# Side-chain substitutions in a minibinder against a DUF3108 domain-containing protein

The site addressed here, on a DUF3108 domain-containing protein from Hyphomicrobiales, poses a mixed chemical problem. Its strands and loops place aromatic rings beside small polar side chains, charged groups and exposed backbone. A binder must cover the nonpolar surface while leaving the polar groups with hydrogen-bond partners. All structures and binding outcomes below come from computation, and none has been measured.

Target sequence: MKKLIALTLLAAGLAGPVSAEPMNGKELSGFMSSNGKSMRFSAGSVASFSGGKVTMKHQGSAALTGTYSVSSKGVVTMKLSDGSQHAFRVEKEKKSGSYPYELTYTKGPYRGRSFTFK

The starting design is a helical minibinder of 92 residues that meets the target mainly through helices 1 and 5.

Starting sequence: SEEERANKEIVRLLREMFKEPEAGKALRRAGRAIRKAANNKAAIKVLLRAIRKAAKYSKRARRLLKIVENDPELAENALMIFFPIIHRLESQ

In silico complex, binder last:
Amino acid sequence: MKKLIALTLLAAGLAGPVSAEPMNGKELSGFMSSNGKSMRFSAGSVASFSGGKVTMKHQGSAALTGTYSVSSKGVVTMKLSDGSQHAFRVEKEKKSGSYPYELTYTKGPYRGRSFTFK
Amino acid sequence: SEEERANKEIVRLLREMFKEPEAGKALRRAGRAIRKAANNKAAIKVLLRAIRKAAKYSKRARRLLKIVENDPELAENALMIFFPIIHRLESQ
């Protein structure tokens, strides 16, 4: 696409591998099975996902509990004890830093916002 | 760690600011504007502007500004902390 060629200007060792691709369903399911047990967000929230159950603890608030599932299209959906419903995707960031994963909400009160975690 | 301590202080300051008349008004206005922000960087700018405005009326806002205004990572953390708080308040 000729309009994207200006984008290819990034060629110079820009190879900064911008891993902007969200995980597909298989990747996300495996990730949730291993890494989802303890997600620690840079702002101090902690989430755990195990056996279809989720606990979400934001600092300064009571923990929320609920259920989640992982779709074949790479989306986690969850229903929390406060009645809220959320959906999100996950991608691995390759930039340097302490928080190599990024969660982006696609449904719910935080829709369109992204948060980094480890 | 220092980051964990800073995050806890940010939580405390934001929760107290929401209880103050002028600072709380600034933060709630910021919450509405942040939902329209194109990306997190823009959202952080809106939040920082609200904290600066609140600092005219609030010692807690001045303290929060000192923590985040020159630390991009802590400013992003403040945004992440801000969202659950404002969402909870709007649900009441």

Each mutant carries a single mutation and is compared with its parent, the best design at that point.

## 1. Glutamate 3 to glutamine

With glutamate 3 changed to glutamine in helix 1, the binder is predicted to bind about as well as the parent. Glu3 hydrogen-bonds to target Tyr99, whereas Gln3 bonds to the backbone of target Ser42. One polar contact replaces another, which suggests that the charge is not essential here. The parent is retained.

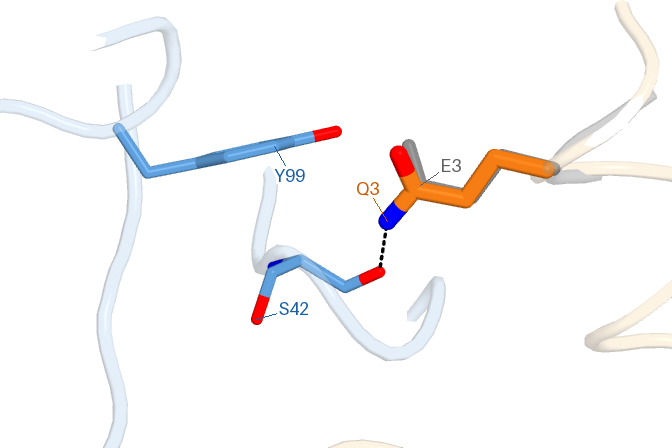
Glutamate 3 to glutamine beside target Ser42 and Tyr99, with the old side chain in gray, the new one in orange and target residues in blue. Throughout, dashed lines are the polar contacts of just the one model drawn; some don't hold up in repeat predictions, and the text doesn't count them.

## 2. Asparagine 7 to leucine

The asparagine 7 to leucine mutant is expected to bind the target less well. In helix 1 of the parent, Asn7 hydrogen-bonds to the backbone of target Ser42 and rests against target Ala43. The mutant yields no reliable complex to inspect. Leucine is similar in size but cannot form that bond, a plausible reason for the loss. Asn7 stays.

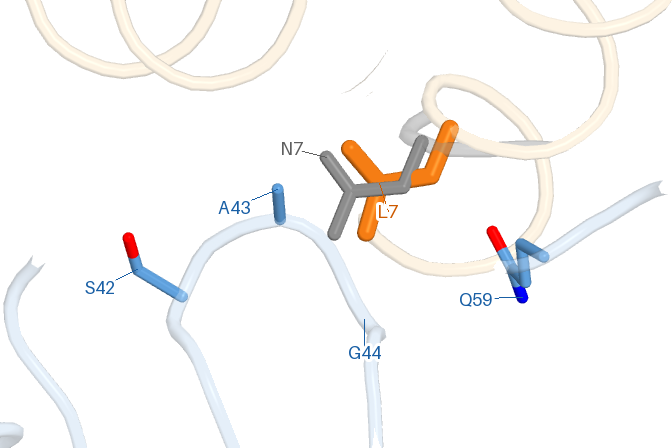
Asparagine 7 to leucine, with target Ser42, Ala43, Gly44 and Gln59.

## 3. Valine 11 to threonine

Computed binding is essentially unaltered when valine 11 becomes threonine. Val11, in helix 1, lies against target Gln59, and Thr11 hydrogen-bonds to the same residue. The side chains are nearly alike in shape, and the new bond may simply offset the cost of taking a hydroxyl out of water. The mutation is not kept.

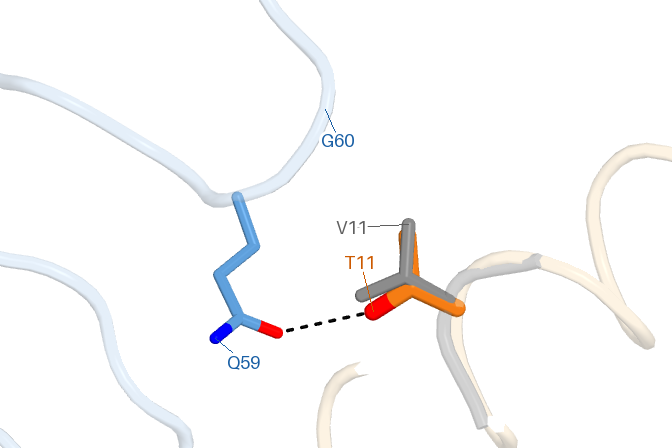
Valine 11 to threonine, with target Gln59 and Gly60.

## 4. Asparagine 7 to glutamate

The modelled interaction suffers greatly when asparagine 7 becomes glutamate. No dependable binding arrangement emerges to compare with the parent's contacts at target Ser42 and Ala43. Glutamate is longer than asparagine, cannot donate a hydrogen bond when ionized and is costly to bury, so it probably suits this close approach to the backbone poorly. The parent stands.

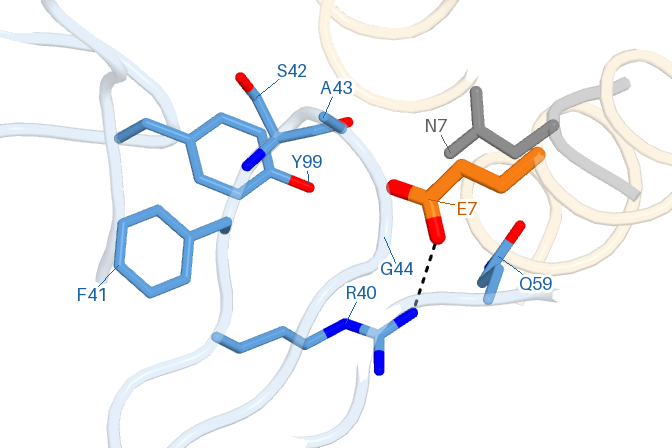
Asparagine 7 to glutamate, with target Phe41, Ser42, Ala43 and nearby residues.

## 5. Glutamate 73 to arginine

With arginine replacing glutamate 73 in helix 5, predicted binding stays about the same. Glu73 has no persistent contact with the target, and Arg73 only grazes target Ser42 and Thr116. Tolerance of a charge reversal suggests a peripheral position that remains largely in water. Glu73 is retained.

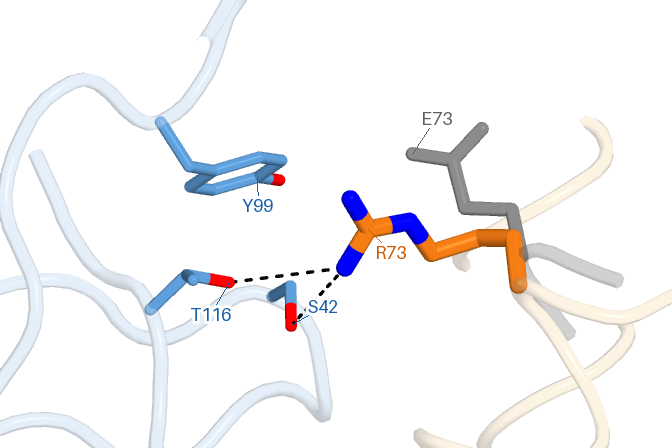
Glutamate 73 to arginine, with target Ser42, Tyr99 and Thr116.

## 6. Histidine 87 to tryptophan

The histidine 87 to tryptophan mutant is expected to bind about equally well. His87, in helix 5, sits against target Pro109 and Tyr110. The larger indole keeps Pro109, reaches target Ser84 and hydrogen-bonds to target Asp82, but gives up Tyr110. Binder Val11 also loses touch with target Gln59. These gains and losses appear to cancel, and the parent is unchanged.

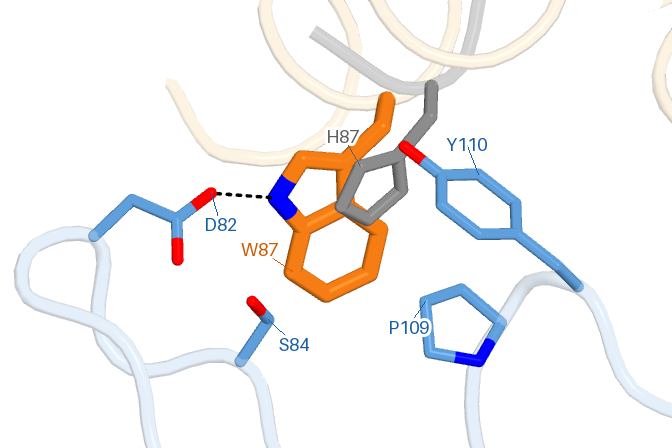
Histidine 87 to tryptophan, with target Asp82, Ser84, Pro109 and Tyr110.

## 7. Asparagine 7 to glutamine

For asparagine 7 to glutamine, the calculation gives weaker binding. The mutant cannot be placed on the target with confidence, although it preserves the amide and adds only a methylene. Together with the leucine and glutamate results, this suggests that the bond to the target Ser42 backbone needs both an amide and the short reach of asparagine. Asn7 remains.

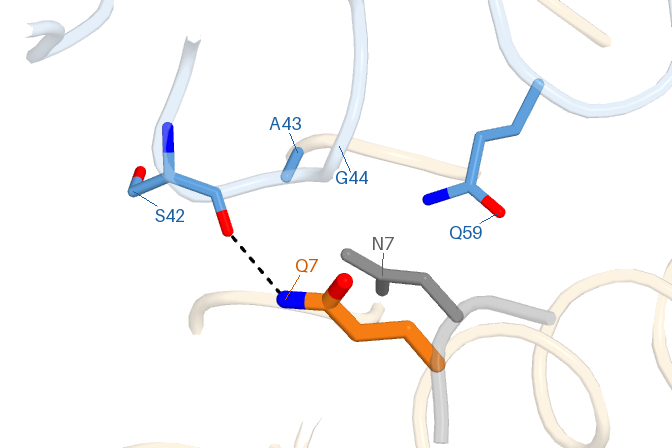
Asparagine 7 to glutamine, with target Ser42, Ala43, Gly44 and Gln59.

## 8. Asparagine 77 to glutamine

The predicted interaction weakens when asparagine 77 becomes glutamine. From helix 5, Asn77 hydrogen-bonds to the backbone and side chain of target Ser42 and fits against that residue and target Ala43. The mutant's placement is too uncertain to show its contacts. As at position 7, a longer side chain probably carries the amide past its partners. The mutation is discarded.

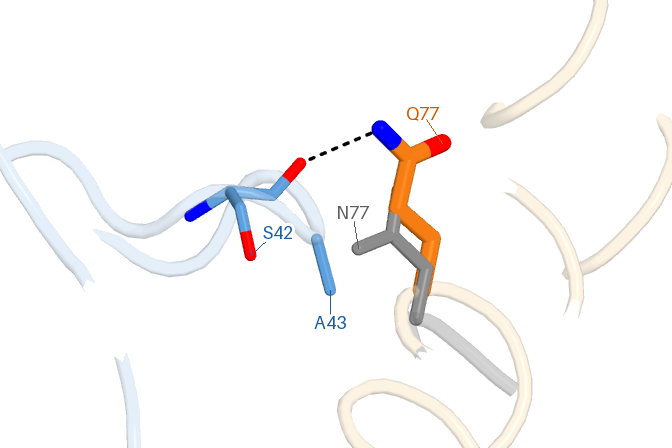
Asparagine 77 to glutamine, with target Ser42 and Ala43.

## 9. Proline 84 to isoleucine

With proline 84 changed to isoleucine, the binder is predicted to bind more strongly. Both residues contact target His58, so the contacts alone do not explain the gain. Isoleucine may cover the histidine ring more fully, and it restores a backbone NH that could make helix 5 more regular. This mutant becomes the parent.

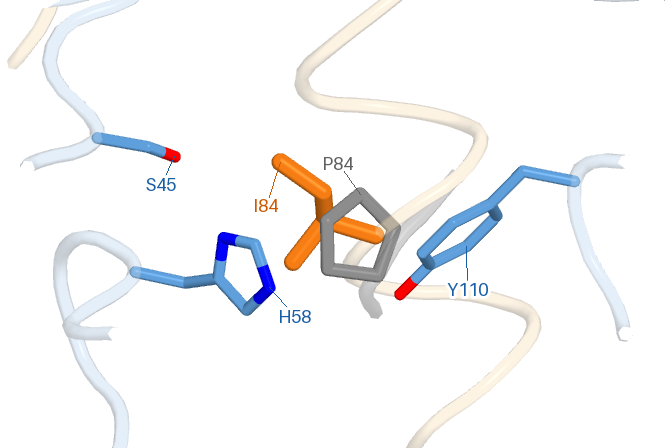
Proline 84 to isoleucine, with target Ser45, His58 and Tyr110.

## 10. Methionine 80 to tyrosine

The methionine 80 to tyrosine mutant is expected to bind better. Met80, in helix 5, touches target Ala43 and Phe115. Tyr80 keeps these contacts, extends to target Phe41, Tyr105 and Tyr110, and hydrogen-bonds to Tyr105. Its ring appears to fill an aromatic pocket that methionine only partly occupies, while its hydroxyl finds a polar partner. Tyr80 joins Ile84 in the new parent.

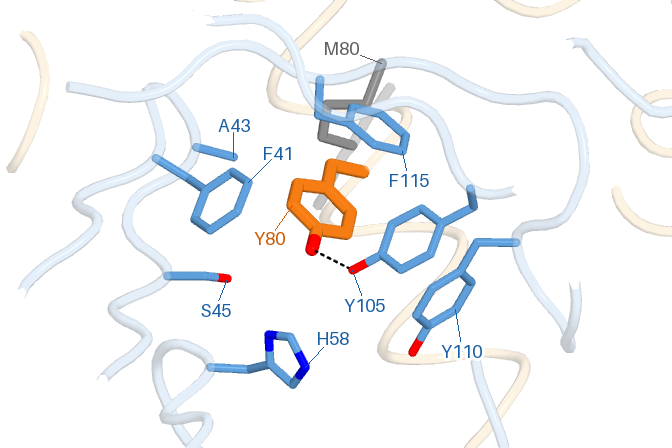
Methionine 80 to tyrosine, with target Phe41, Ala43, Tyr105, Tyr110 and Phe115.

## 11. Phenylalanine 83 to arginine

Computed binding is much weaker for phenylalanine 83 to arginine. In helix 5 of the parent, Phe83 lies against target Tyr110 and Arg113, whereas the mutant gives no trustworthy complex. The mutation replaces nonpolar surface with a positive charge near the target's own arginine, so repulsion and lost packing are both plausible causes. The parent is retained.

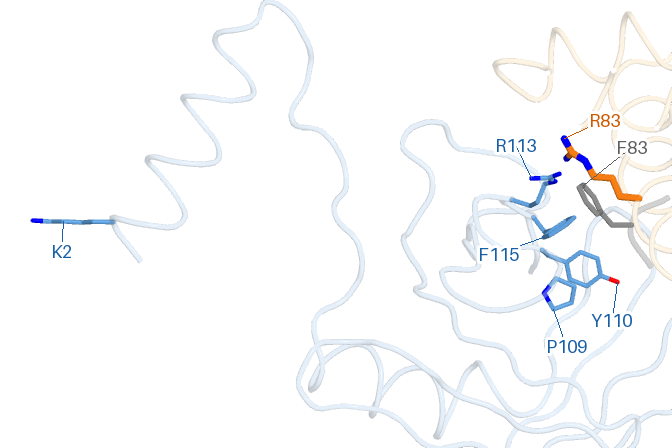
Phenylalanine 83 to arginine, with target Pro109, Tyr110, Arg113 and Phe115.

## 12. Asparagine 40 to leucine

The modelled interaction deteriorates sharply when asparagine 40 becomes leucine. Asn40, in helix 3, hydrogen-bonds to the backbone of target Ser114, which lies in a strand. The mutant settles into no convincing position on the target. Leucine would leave that backbone group without its partner, and the size of the loss suggests that the bond anchors this part of the binder. Asn40 stays.

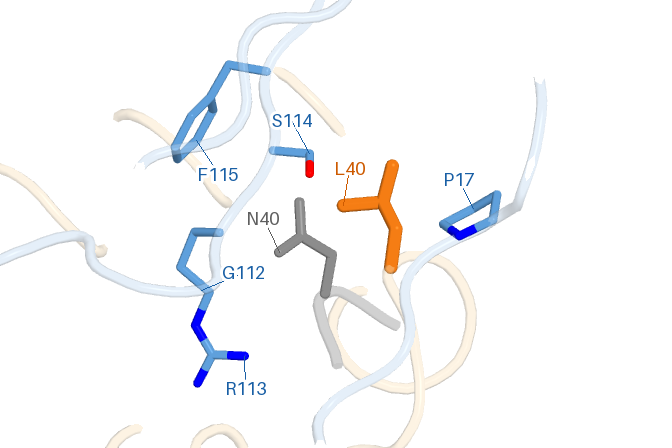
Asparagine 40 to leucine, with target Gly112, Arg113, Ser114 and Phe115.

## 13. Tyrosine 80 to glutamate

With glutamate in place of tyrosine 80, the binder is predicted to bind less well. Glu80 still touches target Ala43 and Phe115, but loses Phe41, Tyr105 and Tyr110, along with the hydrogen bond to Tyr105. It probably underfills the pocket and brings a charge into largely nonpolar surroundings. Tyr80 is kept.

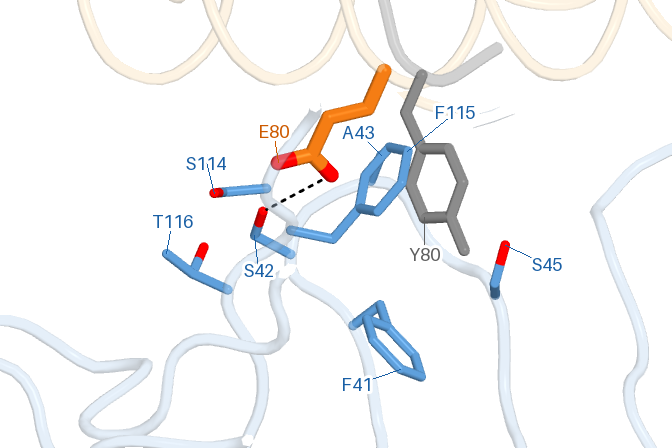
Tyrosine 80 to glutamate, with target Phe41, Ser42, Ala43 and Phe115.

## 14. Phenylalanine 83 to leucine

The phenylalanine 83 to leucine mutant is expected to bind far better. Leu83 meets the same target residues as Phe83, Tyr110 and Arg113, and the differences appear elsewhere. Binder Asn40 now nestles against target Ser114, binder Ala43 against target Arg113, and binder Glu76 against target Phe115, while binder Tyr80 loses target Tyr110.

A smaller side chain may let helices 3 and 5 settle closer to the target. Unlike arginine, leucine also keeps the position nonpolar. This mutant becomes the parent, carrying Tyr80, Leu83 and Ile84.

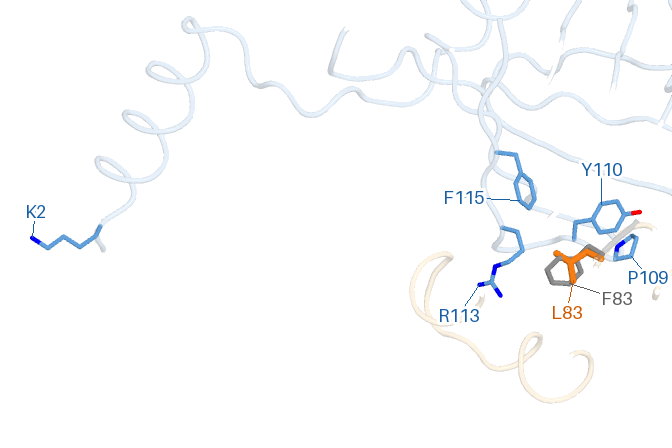
Phenylalanine 83 to leucine, with target Pro109, Tyr110, Arg113 and Phe115.

## 15. Tyrosine 80 to tryptophan

For tyrosine 80 to tryptophan, computed binding falls steeply. Trp80 keeps target Ala43 and Phe115 but lies toward Arg113 and Ser114, abandoning Phe41 and Tyr105 and the hydrogen bond to the latter. Binder Arg15 loses its bond to target Ser61, and binder Asn40 and Ala43 lose their packing against target Ser114 and Arg113, respectively. The indole seems too bulky for the pocket and may unseat neighboring parts of the interface. The parent stands.

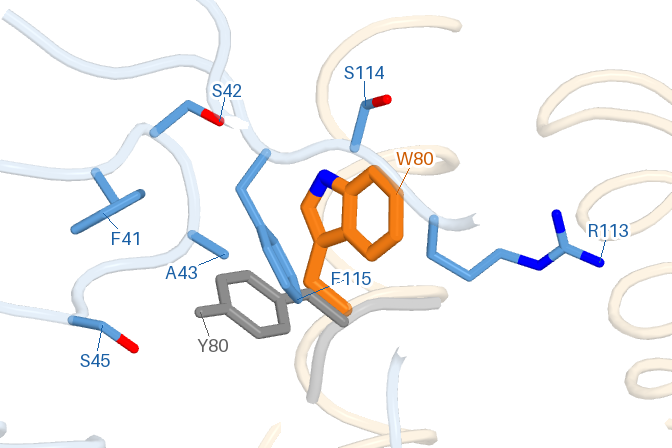
Tyrosine 80 to tryptophan, with target Phe41, Ala43, Arg113, Ser114 and Phe115.

## 16. Tyrosine 80 to glutamine

The predicted interaction suffers when tyrosine 80 becomes glutamine. Gln80 hydrogen-bonds to target Ser42 and touches Ala43 and Phe115, but no longer reaches Phe41 or Tyr105. Binder Asn40 gains a bond to target Arg113 and binder Ile81 a contact with target Ala43, while binder Glu76 and Leu79 lose target Phe115.

Since neutral glutamine also falls short, charge is unlikely to be the whole explanation for the glutamate result. The pocket appears to favor the particular shape and reach of tyrosine, which is retained.

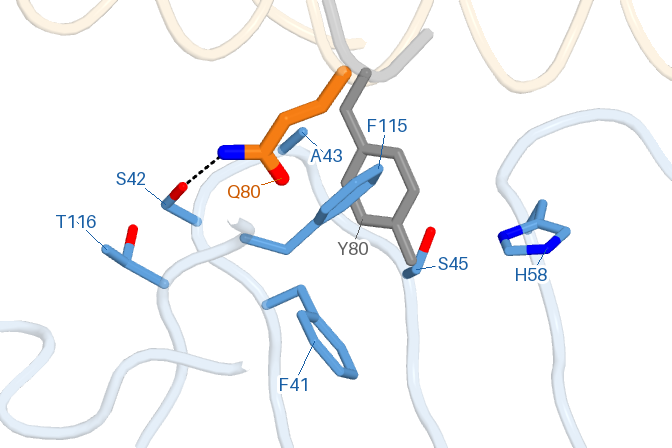
Tyrosine 80 to glutamine, with target Phe41, Ser42, Ala43 and Phe115.

## 17. Glutamate 73 to histidine

With glutamate 73 changed to histidine, the binder is predicted to bind much as before. His73 leans on target Tyr99, where Glu73 has no lasting contact, and binder Ile81 picks up target Ala43. As with arginine, added contact at this outlying position seems to contribute little. The mutation is not carried forward.

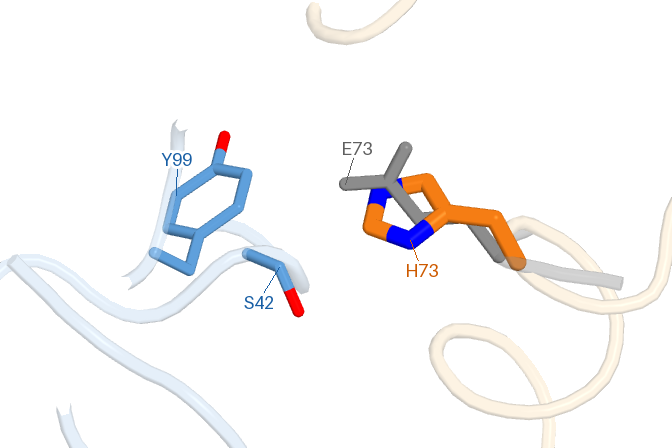
Glutamate 73 to histidine, with target Ser42 and Tyr99.

## 18. Serine 91 to leucine

The serine 91 to leucine mutant is expected to bind about as well as the parent. Ser91, near the end of helix 5, makes no consistent contact, whereas Leu91 reaches target Asp82. A nonpolar side chain probably gains little from touching a charged loop residue at the rim. Ser91 stays.

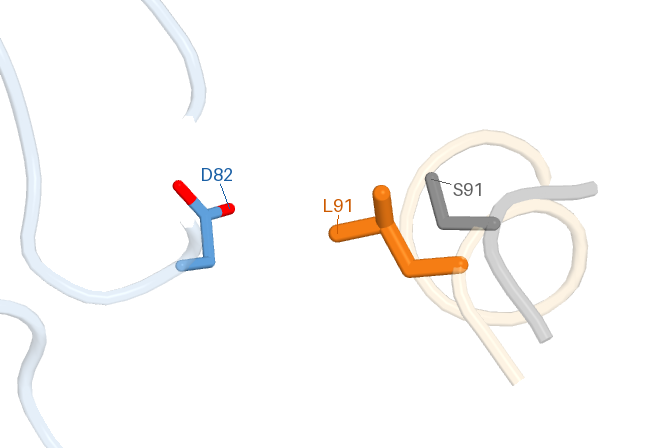
Serine 91 to leucine, with target Asp82.

## The resulting design and what the target favors

The best design is mutant 14, which combines proline 84 to isoleucine, methionine 80 to tyrosine and phenylalanine 83 to leucine, all in helix 5. Its interface is modelled with confidence, and it is predicted to bind far better than the starting design.

Final sequence: SEEERANKEIVRLLREMFKEPEAGKALRRAGRAIRKAANNKAAIKVLLRAIRKAAKYSKRARRLLKIVENDPELAENALYIFLIIIHRLESQ

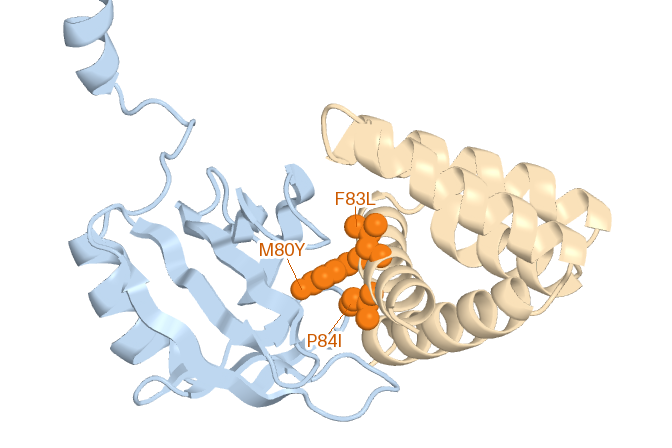
The whole final complex, with the target in pale blue, the binder in pale orange and side chains that differ from the start as orange spheres.

The predictions favor a closely fitted, mostly nonpolar face on binder helix 5. Position 80 does best with tyrosine, which sits among target Phe41, Ala43, Tyr105 and Phe115 and hydrogen-bonds to Tyr105. Methionine, glutamate, glutamine and the larger tryptophan all fare worse. Position 83 favors leucine over phenylalanine against target Tyr110 and Arg113, and position 84 favors isoleucine over proline against target His58.

Around this face, the predictions favor short amides directed at the target backbone: binder Asn7 and Asn77 at target Ser42 and Ala43, and binder Asn40 at target Ser114. Binder Arg15 adds hydrogen bonds to target Gly60 and Ser61, and the backbone of binder Ile34 and Ala37 bonds to target Arg113, although these positions are untested. Binder positions 3, 11, 73, 87 and 91 accept the substitutions tried with little predicted effect.

The changes to avoid, on this computed evidence, are lengthening the amides at binder positions 7 and 77, removing the amide at 7 or 40, overfilling or underfilling the pocket at 80, and placing a positive charge at 83 beside target Arg113.